# Fitting a minibinder to the loops of thioredoxin

Around its active site, thioredoxin presents a shallow surface made of an exposed tryptophan, the start of a helix, and loops with backbone groups free to form hydrogen bonds. A 93-residue minibinder was modelled over this patch, and its variants were ranked round by round, each against the best design so far. All structures and outcomes described here were computed, and none was measured in an experiment.

Thioredoxin, the target: MQIDELSFDTEVLQSHQLVLVDFWAPWCGPCRMIAPILDEIAQELDIKVVKLNTDENPNLATEYGIRSIPTLMLFKKGQRLDTVIGAVPKSTLMNTIEKYL

The starting binder: GGFIMEEIREVLKEVFSDLKKGEENEELFKKLEKLIKKYGFDKAKVSYDEKDNQLYIRLGKYKNGEIVLFVNIFSPQTEEDVEELLDLLEKLQ

Co-folded model of the target and the binder:
């Protein structure tokens, strides 16, 4: 699910679900490597996965200090719970997410 | 470790200075890549996109036998941008 600066509050901050935000860009090879892994996680776990293109949403990228991509941030009830930086293996993502389920 | 970080800082300042003049120095890019690897990364590739005025530093680090890949993004503008890179390298190590 693609989101932008207009929908971030509604889809992420106001969500009562656990939300994984994928900060990415089209030119980022490692970002493309994890995309299918995120699709699998969205099907396997009770988690909302949203994608934020940093080229199209520079103000949010700046606000959250995104200087490395991919960056994956976990949110629940408007609170940032955790951050994973880099195209990590699926097992690392699963272990991190499961801490908050 | 701290002597390598100081060398990275000095090379990065030169890279930013050259880029502000519209000049790419491939030898400095390769020197920066080697220093980043010496600091502790397994893969490092530096490139510049003049259309976006963005310096990209593509990093790889093995953790528990698996590779983690990053793309770091910097506008070559200020001394603070240099320090942000150094802080990021330390964080990602």

At the start, the binder's third strand lay along the patch, where its Leu69, Val71 and Ile73 made backbone hydrogen bonds to target Ala87, Ile69 and Arg67, respectively.

## Beside the target's tryptophan

Round 1 changed binder aspartate 52 to arginine and tyrosine 56 to aspartate. Asp52, in a loop, had no lasting target contact, while Tyr56, on the second strand, rested against target Trp27. The pair was predicted to be very helpful and was carried forward.

Arg52 now lay against Trp27 and formed a salt bridge with target Asp55, while Asp56 only grazed the tryptophan. The binder also shifted, so that its Phe70, Asn72 and Phe74 took over the three backbone bonds. Arginine plausibly suits an aromatic ring with an acid nearby, though neither mutation can take the credit alone.

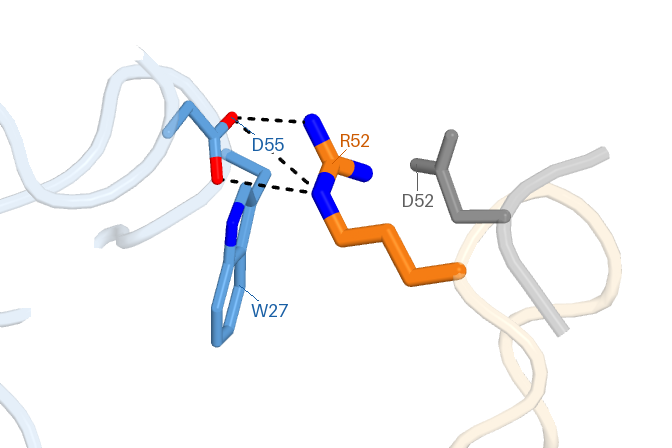
Aspartate 52 to arginine, with the old side chain in gray, the new one in orange, and target Trp27 and Asp55 in blue. Here and below, any dashes link polar atoms that lie close in one sampled model; only those that persist from model to model count as bonds in the text.

## The third strand and its neighbors

Round 2 changed phenylalanine 70 to valine, removing a third-strand ring that covered target Pro30 and Met33. The swap was predicted to be harmless, but brought no gain and was not kept. Valine lost Met33 yet retained Pro30 and the backbone bond to target Ala87, which may have been enough.

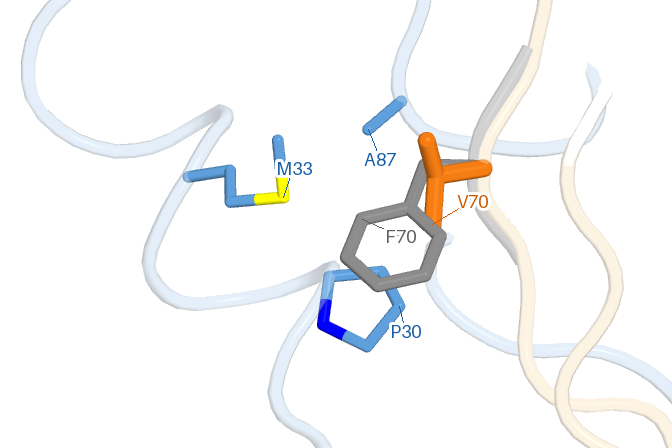
Phenylalanine 70 to valine, beside target Pro30, Met33 and Ala87.

On the binder's third helix, round 3 changed leucine 88, which leaned on target Arg67, to glutamate. The prediction was neutral, and leucine stayed. Glutamate kept that contact and added a hydrogen bond to target Ser68, a gain perhaps offset by the cost of drawing a charge out of water.

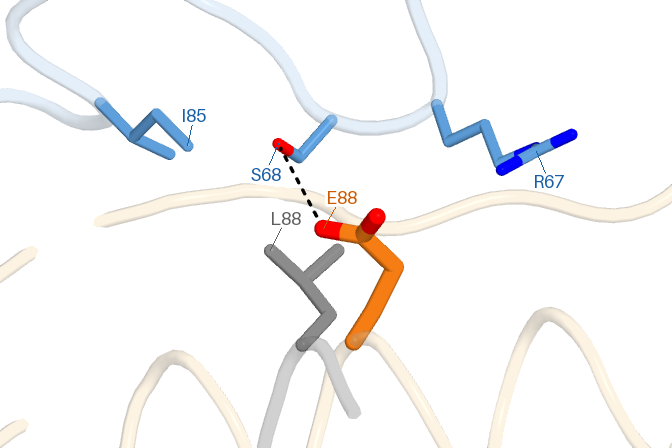
Leucine 88 to glutamate, with target Arg67, Ser68 and Ile85.

Round 4 took valine 71, a third-strand residue seated against target Gly86, to glutamate. This was predicted to be very harmful. The binder could no longer be placed reliably, possibly because a charge fits poorly so near the target's backbone.

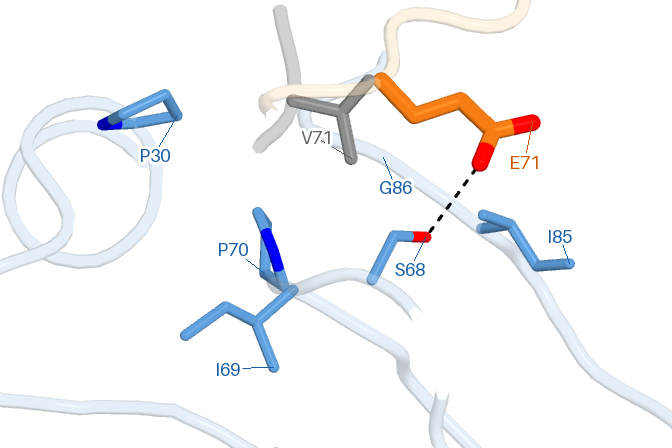
Valine 71 to glutamate, near target Ile69, Pro70 and Gly86.

Round 5 combined arginine 58 to tryptophan with leucine 69 to glutamine. Arg58, on the second strand, had only brushed target Trp27, Gly29 and Pro30, and Leu69, on the third, had skimmed target Ile85 through Val88. Together the mutations were predicted to be strongly harmful.

Trp58 settled on Pro30, but binder Phe74 lost its backbone bond to target Arg67, and binder Ile67 left target Met33. The strand pairing may have been disturbed by either mutation.

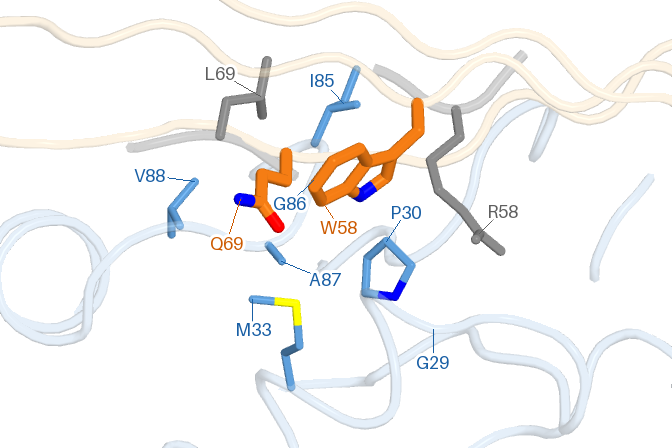
Arginine 58 to tryptophan and leucine 69 to glutamine, with target Pro30, Met33, Gly86 and Ala87.

In round 6, phenylalanine 74 went to aspartate and proline 76 to lysine. Phe74 had nestled among target Trp27 and Ile66 through Ile69, whereas Pro76, in the following loop, scarcely reached target Arg67. The combination was predicted to be harmful. The binder adopted a different pose in which neither new residue held a contact. Losing the broad aromatic contact is a likely cause, though it was not isolated.

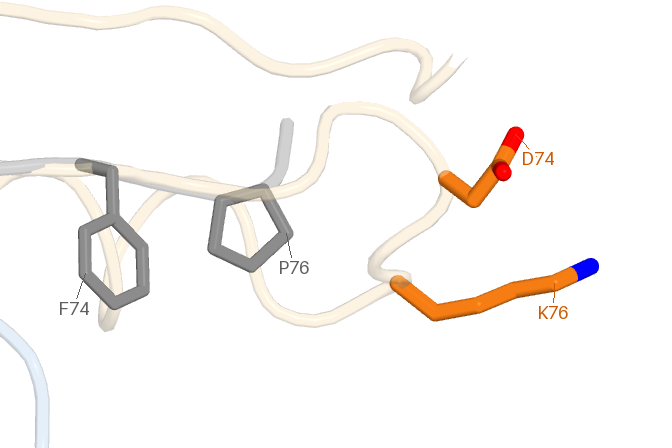
Phenylalanine 74 to aspartate and proline 76 to lysine, with the old binder laid onto the new pose.

Round 7 changed asparagine 72 to isoleucine and glutamate 84 to tyrosine. Asn72 had touched target Trp27 and Pro30 and paired with the backbone of target Ile69, while Glu84, on the third helix, formed a salt bridge with target Arg67. These mutations were predicted to be very harmful. No dependable pose emerged, so contacts could not show why.

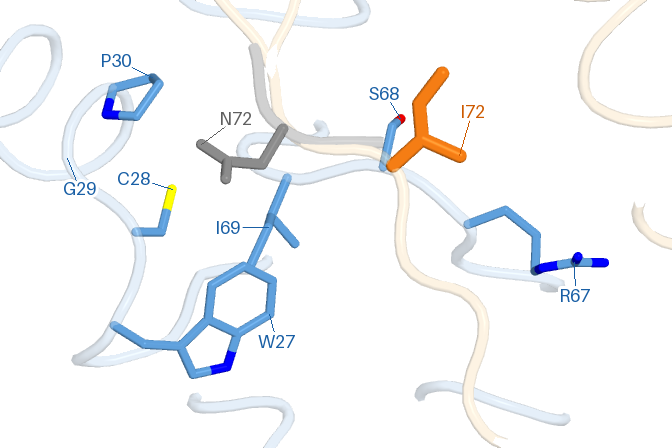
Asparagine 72 to isoleucine, laid onto the earlier pose near target Trp27, Pro30 and Ile69.

Round 8 paired valine 71 to serine with glutamate 84 to tyrosine, at positions that had met target Gly86 and Arg67, respectively. The pair was predicted to be highly harmful. Ser71 made a backbone bond to target Ile69 and Tyr84 lay against Arg67, but other binder residues lost contacts with target Met33, Ser68 and Arg67. The new backbone partner suggests that the strand had slipped.

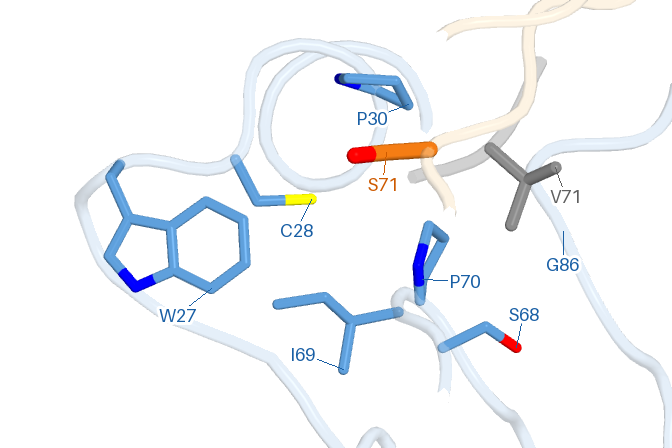
Valine 71 to serine, near target Ile69, Pro70 and Gly86.

Round 9 changed arginine 52 to isoleucine and isoleucine 73 to glutamate. Arg52 had engaged target Trp27 and Asp55, and Ile73 had rested on target Ser68. The result was predicted to be very harmful, and the binder's placement became uncertain. Removing a salt bridge or charging the strand could each have contributed.

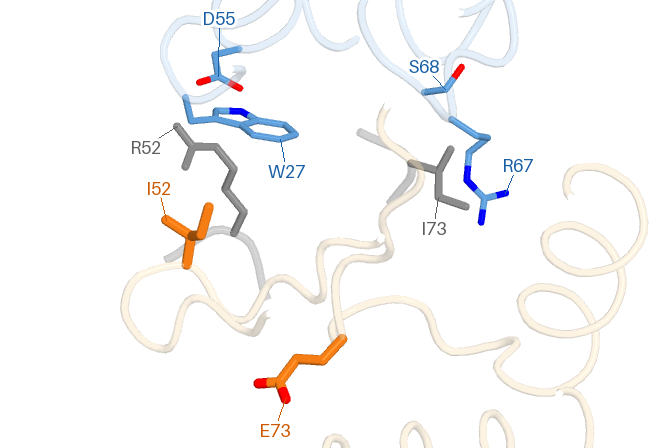
Arginine 52 to isoleucine and isoleucine 73 to glutamate, laid onto the earlier pose with target Trp27, Asp55, Arg67 and Ser68.

Round 10 tried asparagine 72 to isoleucine alone, at the position meeting target Trp27, Pro30 and Ile69. It was predicted to be severely harmful, so this mutation could account for round 7 by itself. The binder shifted, Ile72 merely grazed target Arg67 and Ser68, and binder Phe70 left target Pro30 and Met33. A branched, nonpolar side chain probably fits badly where the small amide sat.

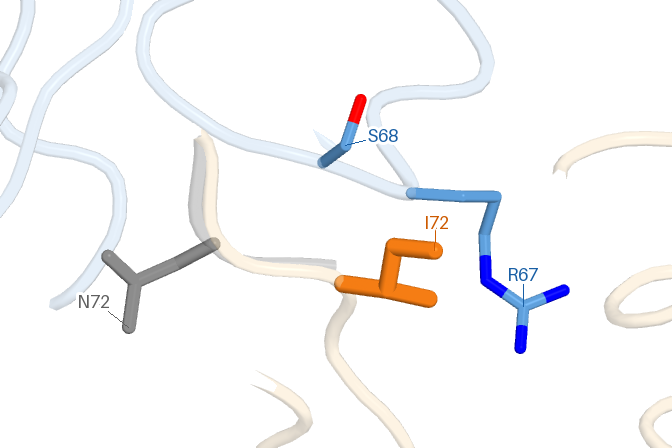
Asparagine 72 to isoleucine near target Arg67 and Ser68, with the old binder laid onto the new pose.

## Around the target's arginine loop

Round 11 changed glutamate 84, the salt-bridge partner of target Arg67, to isoleucine. This was predicted to be helpful, and the variant became the best design so far. Ile84 packed against the arginine instead. Arginine has a hydrocarbon stem as well as a charged tip, and with binder Asp81 already offering a negative charge, a nonpolar neighbor may have been worth more than a second acid.

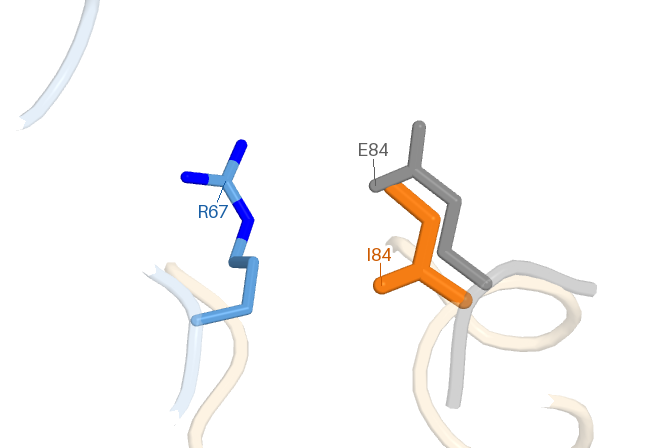
Glutamate 84 to isoleucine, beside target Arg67.

Round 12 changed asparagine 72 to glutamine and isoleucine 73 to lysine. Asn72 still met target Trp27, Pro30 and Ile69, while Ile73 now only brushed target Arg67 and Ser68. The pair was predicted to be very harmful and left no trustworthy pose. The longer amide may not have fitted, or Arg67 may have repelled the lysine.

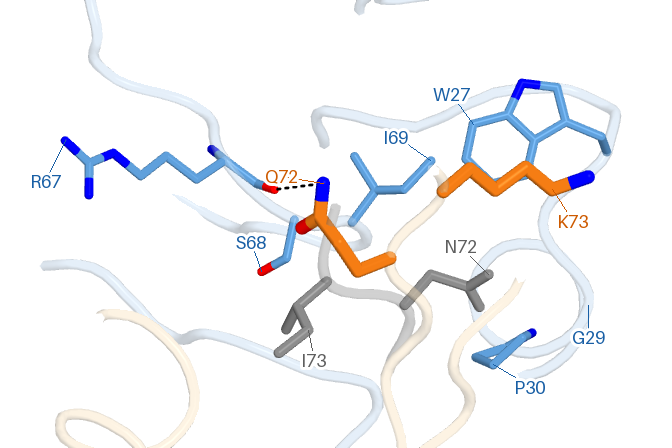
Asparagine 72 to glutamine and isoleucine 73 to lysine, with target Trp27, Pro30, Arg67 and Ser68.

Round 13 changed arginine 58 to valine and threonine 78 to glutamate. Arg58 by then rested on target Pro30, and Thr78, in a loop, had no stable target contact. The mutations were predicted to be helpful, and both were carried forward.

Glu78 formed a salt bridge with target Arg67, Val58 hardly reached Pro30, and binder Gln54 settled against target Trp27. The added charge pair is an appealing explanation, but the smaller residue at 58 could also have mattered.

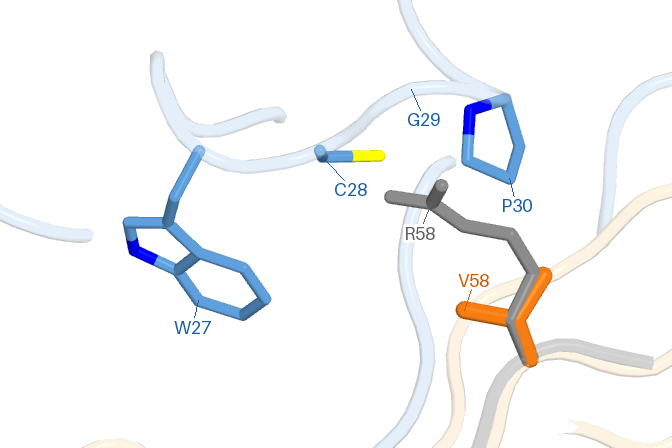
Arginine 58 to valine, near target Trp27, Cys28, Gly29 and Pro30.

## The sheet across the target's tryptophan and proline

Round 14 changed glutamine 54 to threonine and phenylalanine 74 to isoleucine. Both strand residues had touched target Trp27, and Phe74 also lay along target Ile66 through Ile69. The pair was predicted to be harmless but no better, and was not kept.

Thr54 lost contact, and binder Arg52 lost its salt bridge. Ile74 touched fewer residues but preserved the Trp27 contact and the backbone bond to target Arg67, which may be that position's essential jobs.

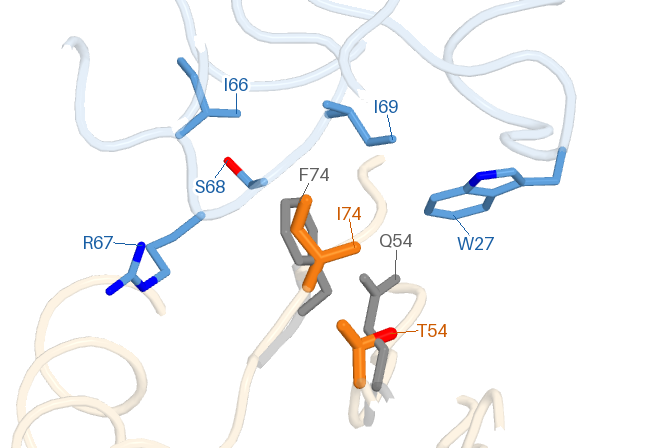
Glutamine 54 to threonine and phenylalanine 74 to isoleucine, with target Trp27 and Ile66 through Ile69.

In round 15, aspartate 56, only lightly in contact with target Trp27, went to glutamate. That single extra carbon was predicted to be very harmful. Glu56 pressed against the tryptophan, binder Gln54 lost its place there, and the shifted binder regained starting contacts with target Gly86, Val88 and Pro89. The longer side chain seems to have pushed it toward its original pose.

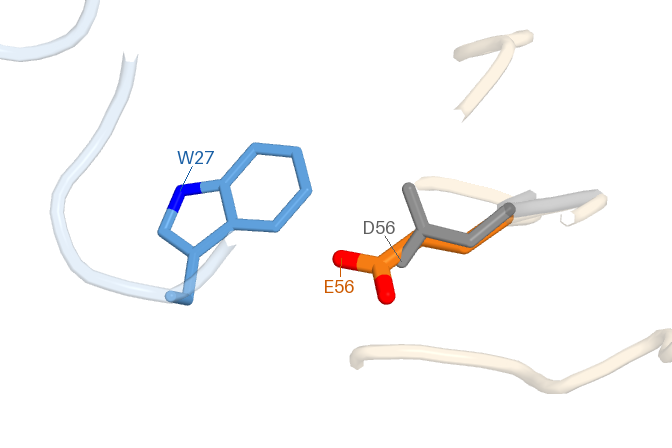
Aspartate 56 to glutamate, beside target Trp27.

Round 16 changed phenylalanine 70 to isoleucine and leucine 88 to phenylalanine. Phe70 had covered target Pro30 and Met33 and bonded to target Ala87, while Leu88 touched target Arg67. This combination was predicted to be strongly harmful.

Ile70 moved to target Ile85 and Gly86 without the backbone bond, and Phe88 moved to target Ser68. Since valine had been tolerated at 70, bulk at 88 is a suspect, although the effects were not separated.

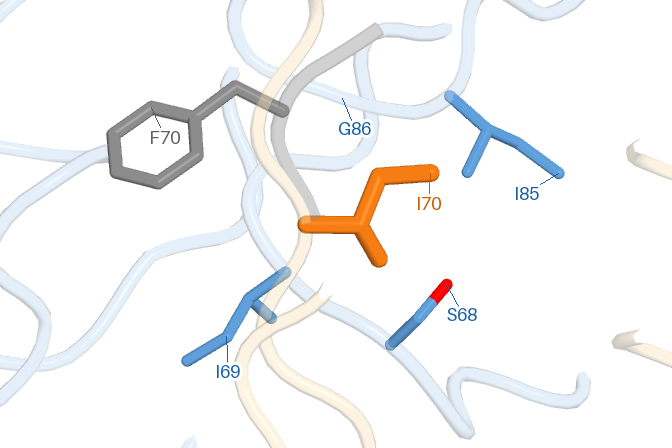
Phenylalanine 70 to isoleucine near target Ile85 and Gly86, with the old binder laid onto the new pose.

Round 17 changed aspartate 56, at the fringe of target Trp27, to isoleucine. The mutation was predicted to be very harmful. Ile56 packed against the ring, and the binder shifted much as it had with glutamate. Tyrosine, glutamate and isoleucine all made this contact in poorer designs, suggesting that leaving room here matters more than charge alone.

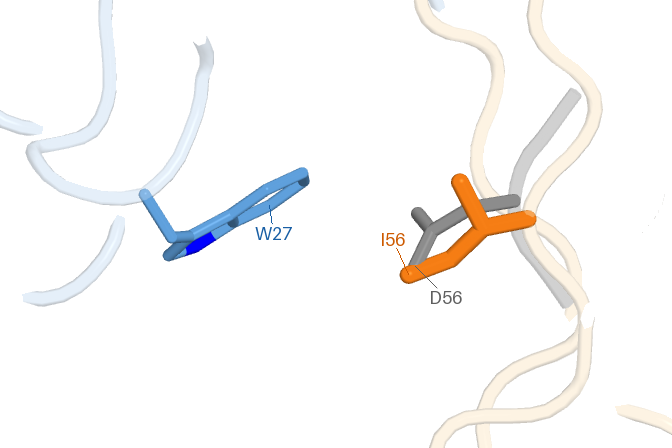
Aspartate 56 to isoleucine, beside target Trp27.

Round 18 took valine 71, still against target Gly86, to phenylalanine. It was predicted to be highly harmful. Phe71 reached target Trp27, Cys28 and Pro30 and paired with the backbone of target Ile69, but the shift pulled binder Phe70 off target Pro30 and Met33. As with serine, the strand had apparently slipped out of register.

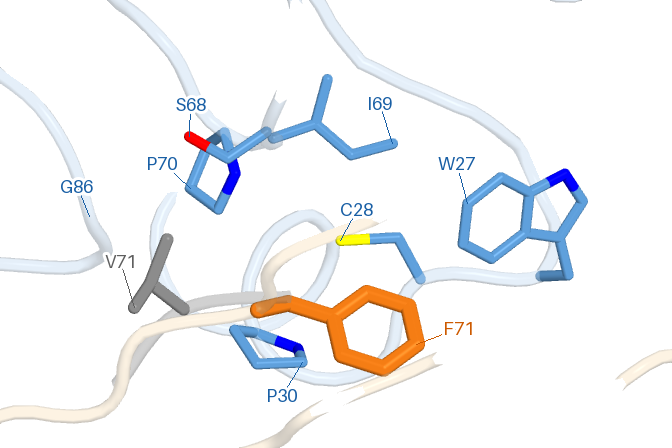
Valine 71 to phenylalanine, with target Trp27, Cys28, Pro30 and Ile69.

## The binder's third helix

Round 19 changed aspartate 81, which formed a salt bridge with target Arg67, to isoleucine. This was predicted to be harmful. Ile81 made no lasting contact, and although binder Glu80 picked up a bridge to Arg67, binder Leu88 and Leu92 lost their contacts with target Arg67 and Ile85. Asp81 may therefore help position the whole helix.

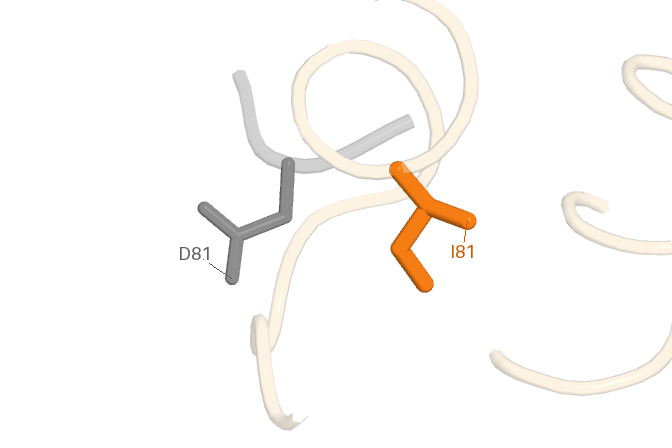
Aspartate 81 to isoleucine, with the old binder laid onto the new pose.

## The whole interface

The overall best design came from round 13 and carried Arg52, Asp56, Val58, Glu78 and Ile84. It was predicted to be far better than the start, with a confidently modelled interface.

Its sequence: GGFIMEEIREVLKEVFSDLKKGEENEELFKKLEKLIKKYGFDKAKVSYDEKRNQLDIVLGKYKNGEIVLFVNIFSPQEEEDVEILLDLLEKLQ

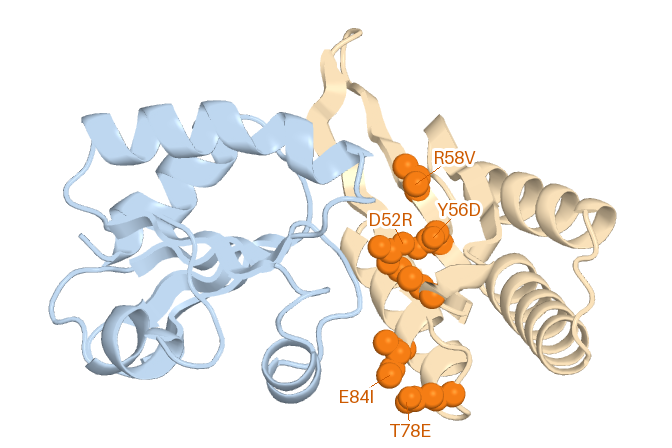
The final complex, with the target in pale blue, the binder in pale orange, and side chains that differ from the start as orange spheres.

Against this surface, the predictions favored a strand whose positions 70, 72 and 74 paired with the backbone of target Ala87, Ile69 and Arg67. They preferred valine at 71, asparagine at 72, and hydrophobic side chains at 70 and 74, where valine and isoleucine, respectively, could stand in for phenylalanine.

Beside target Trp27, they favored an arginine at 52 that could reach target Asp55, together with a short aspartate at 56. Around target Arg67, they favored a mixture of acids at 78 and 81 and aliphatic residues at 84 and 88, though Glu78 was only tested alongside Val58, and 88 also accepted glutamate.

The predictions argued against larger side chains at 56, charge or bulk at 71, isoleucine at 72, and removing the acid at 81. Above all, they disfavored gaining a local contact at the cost of moving the paired strand.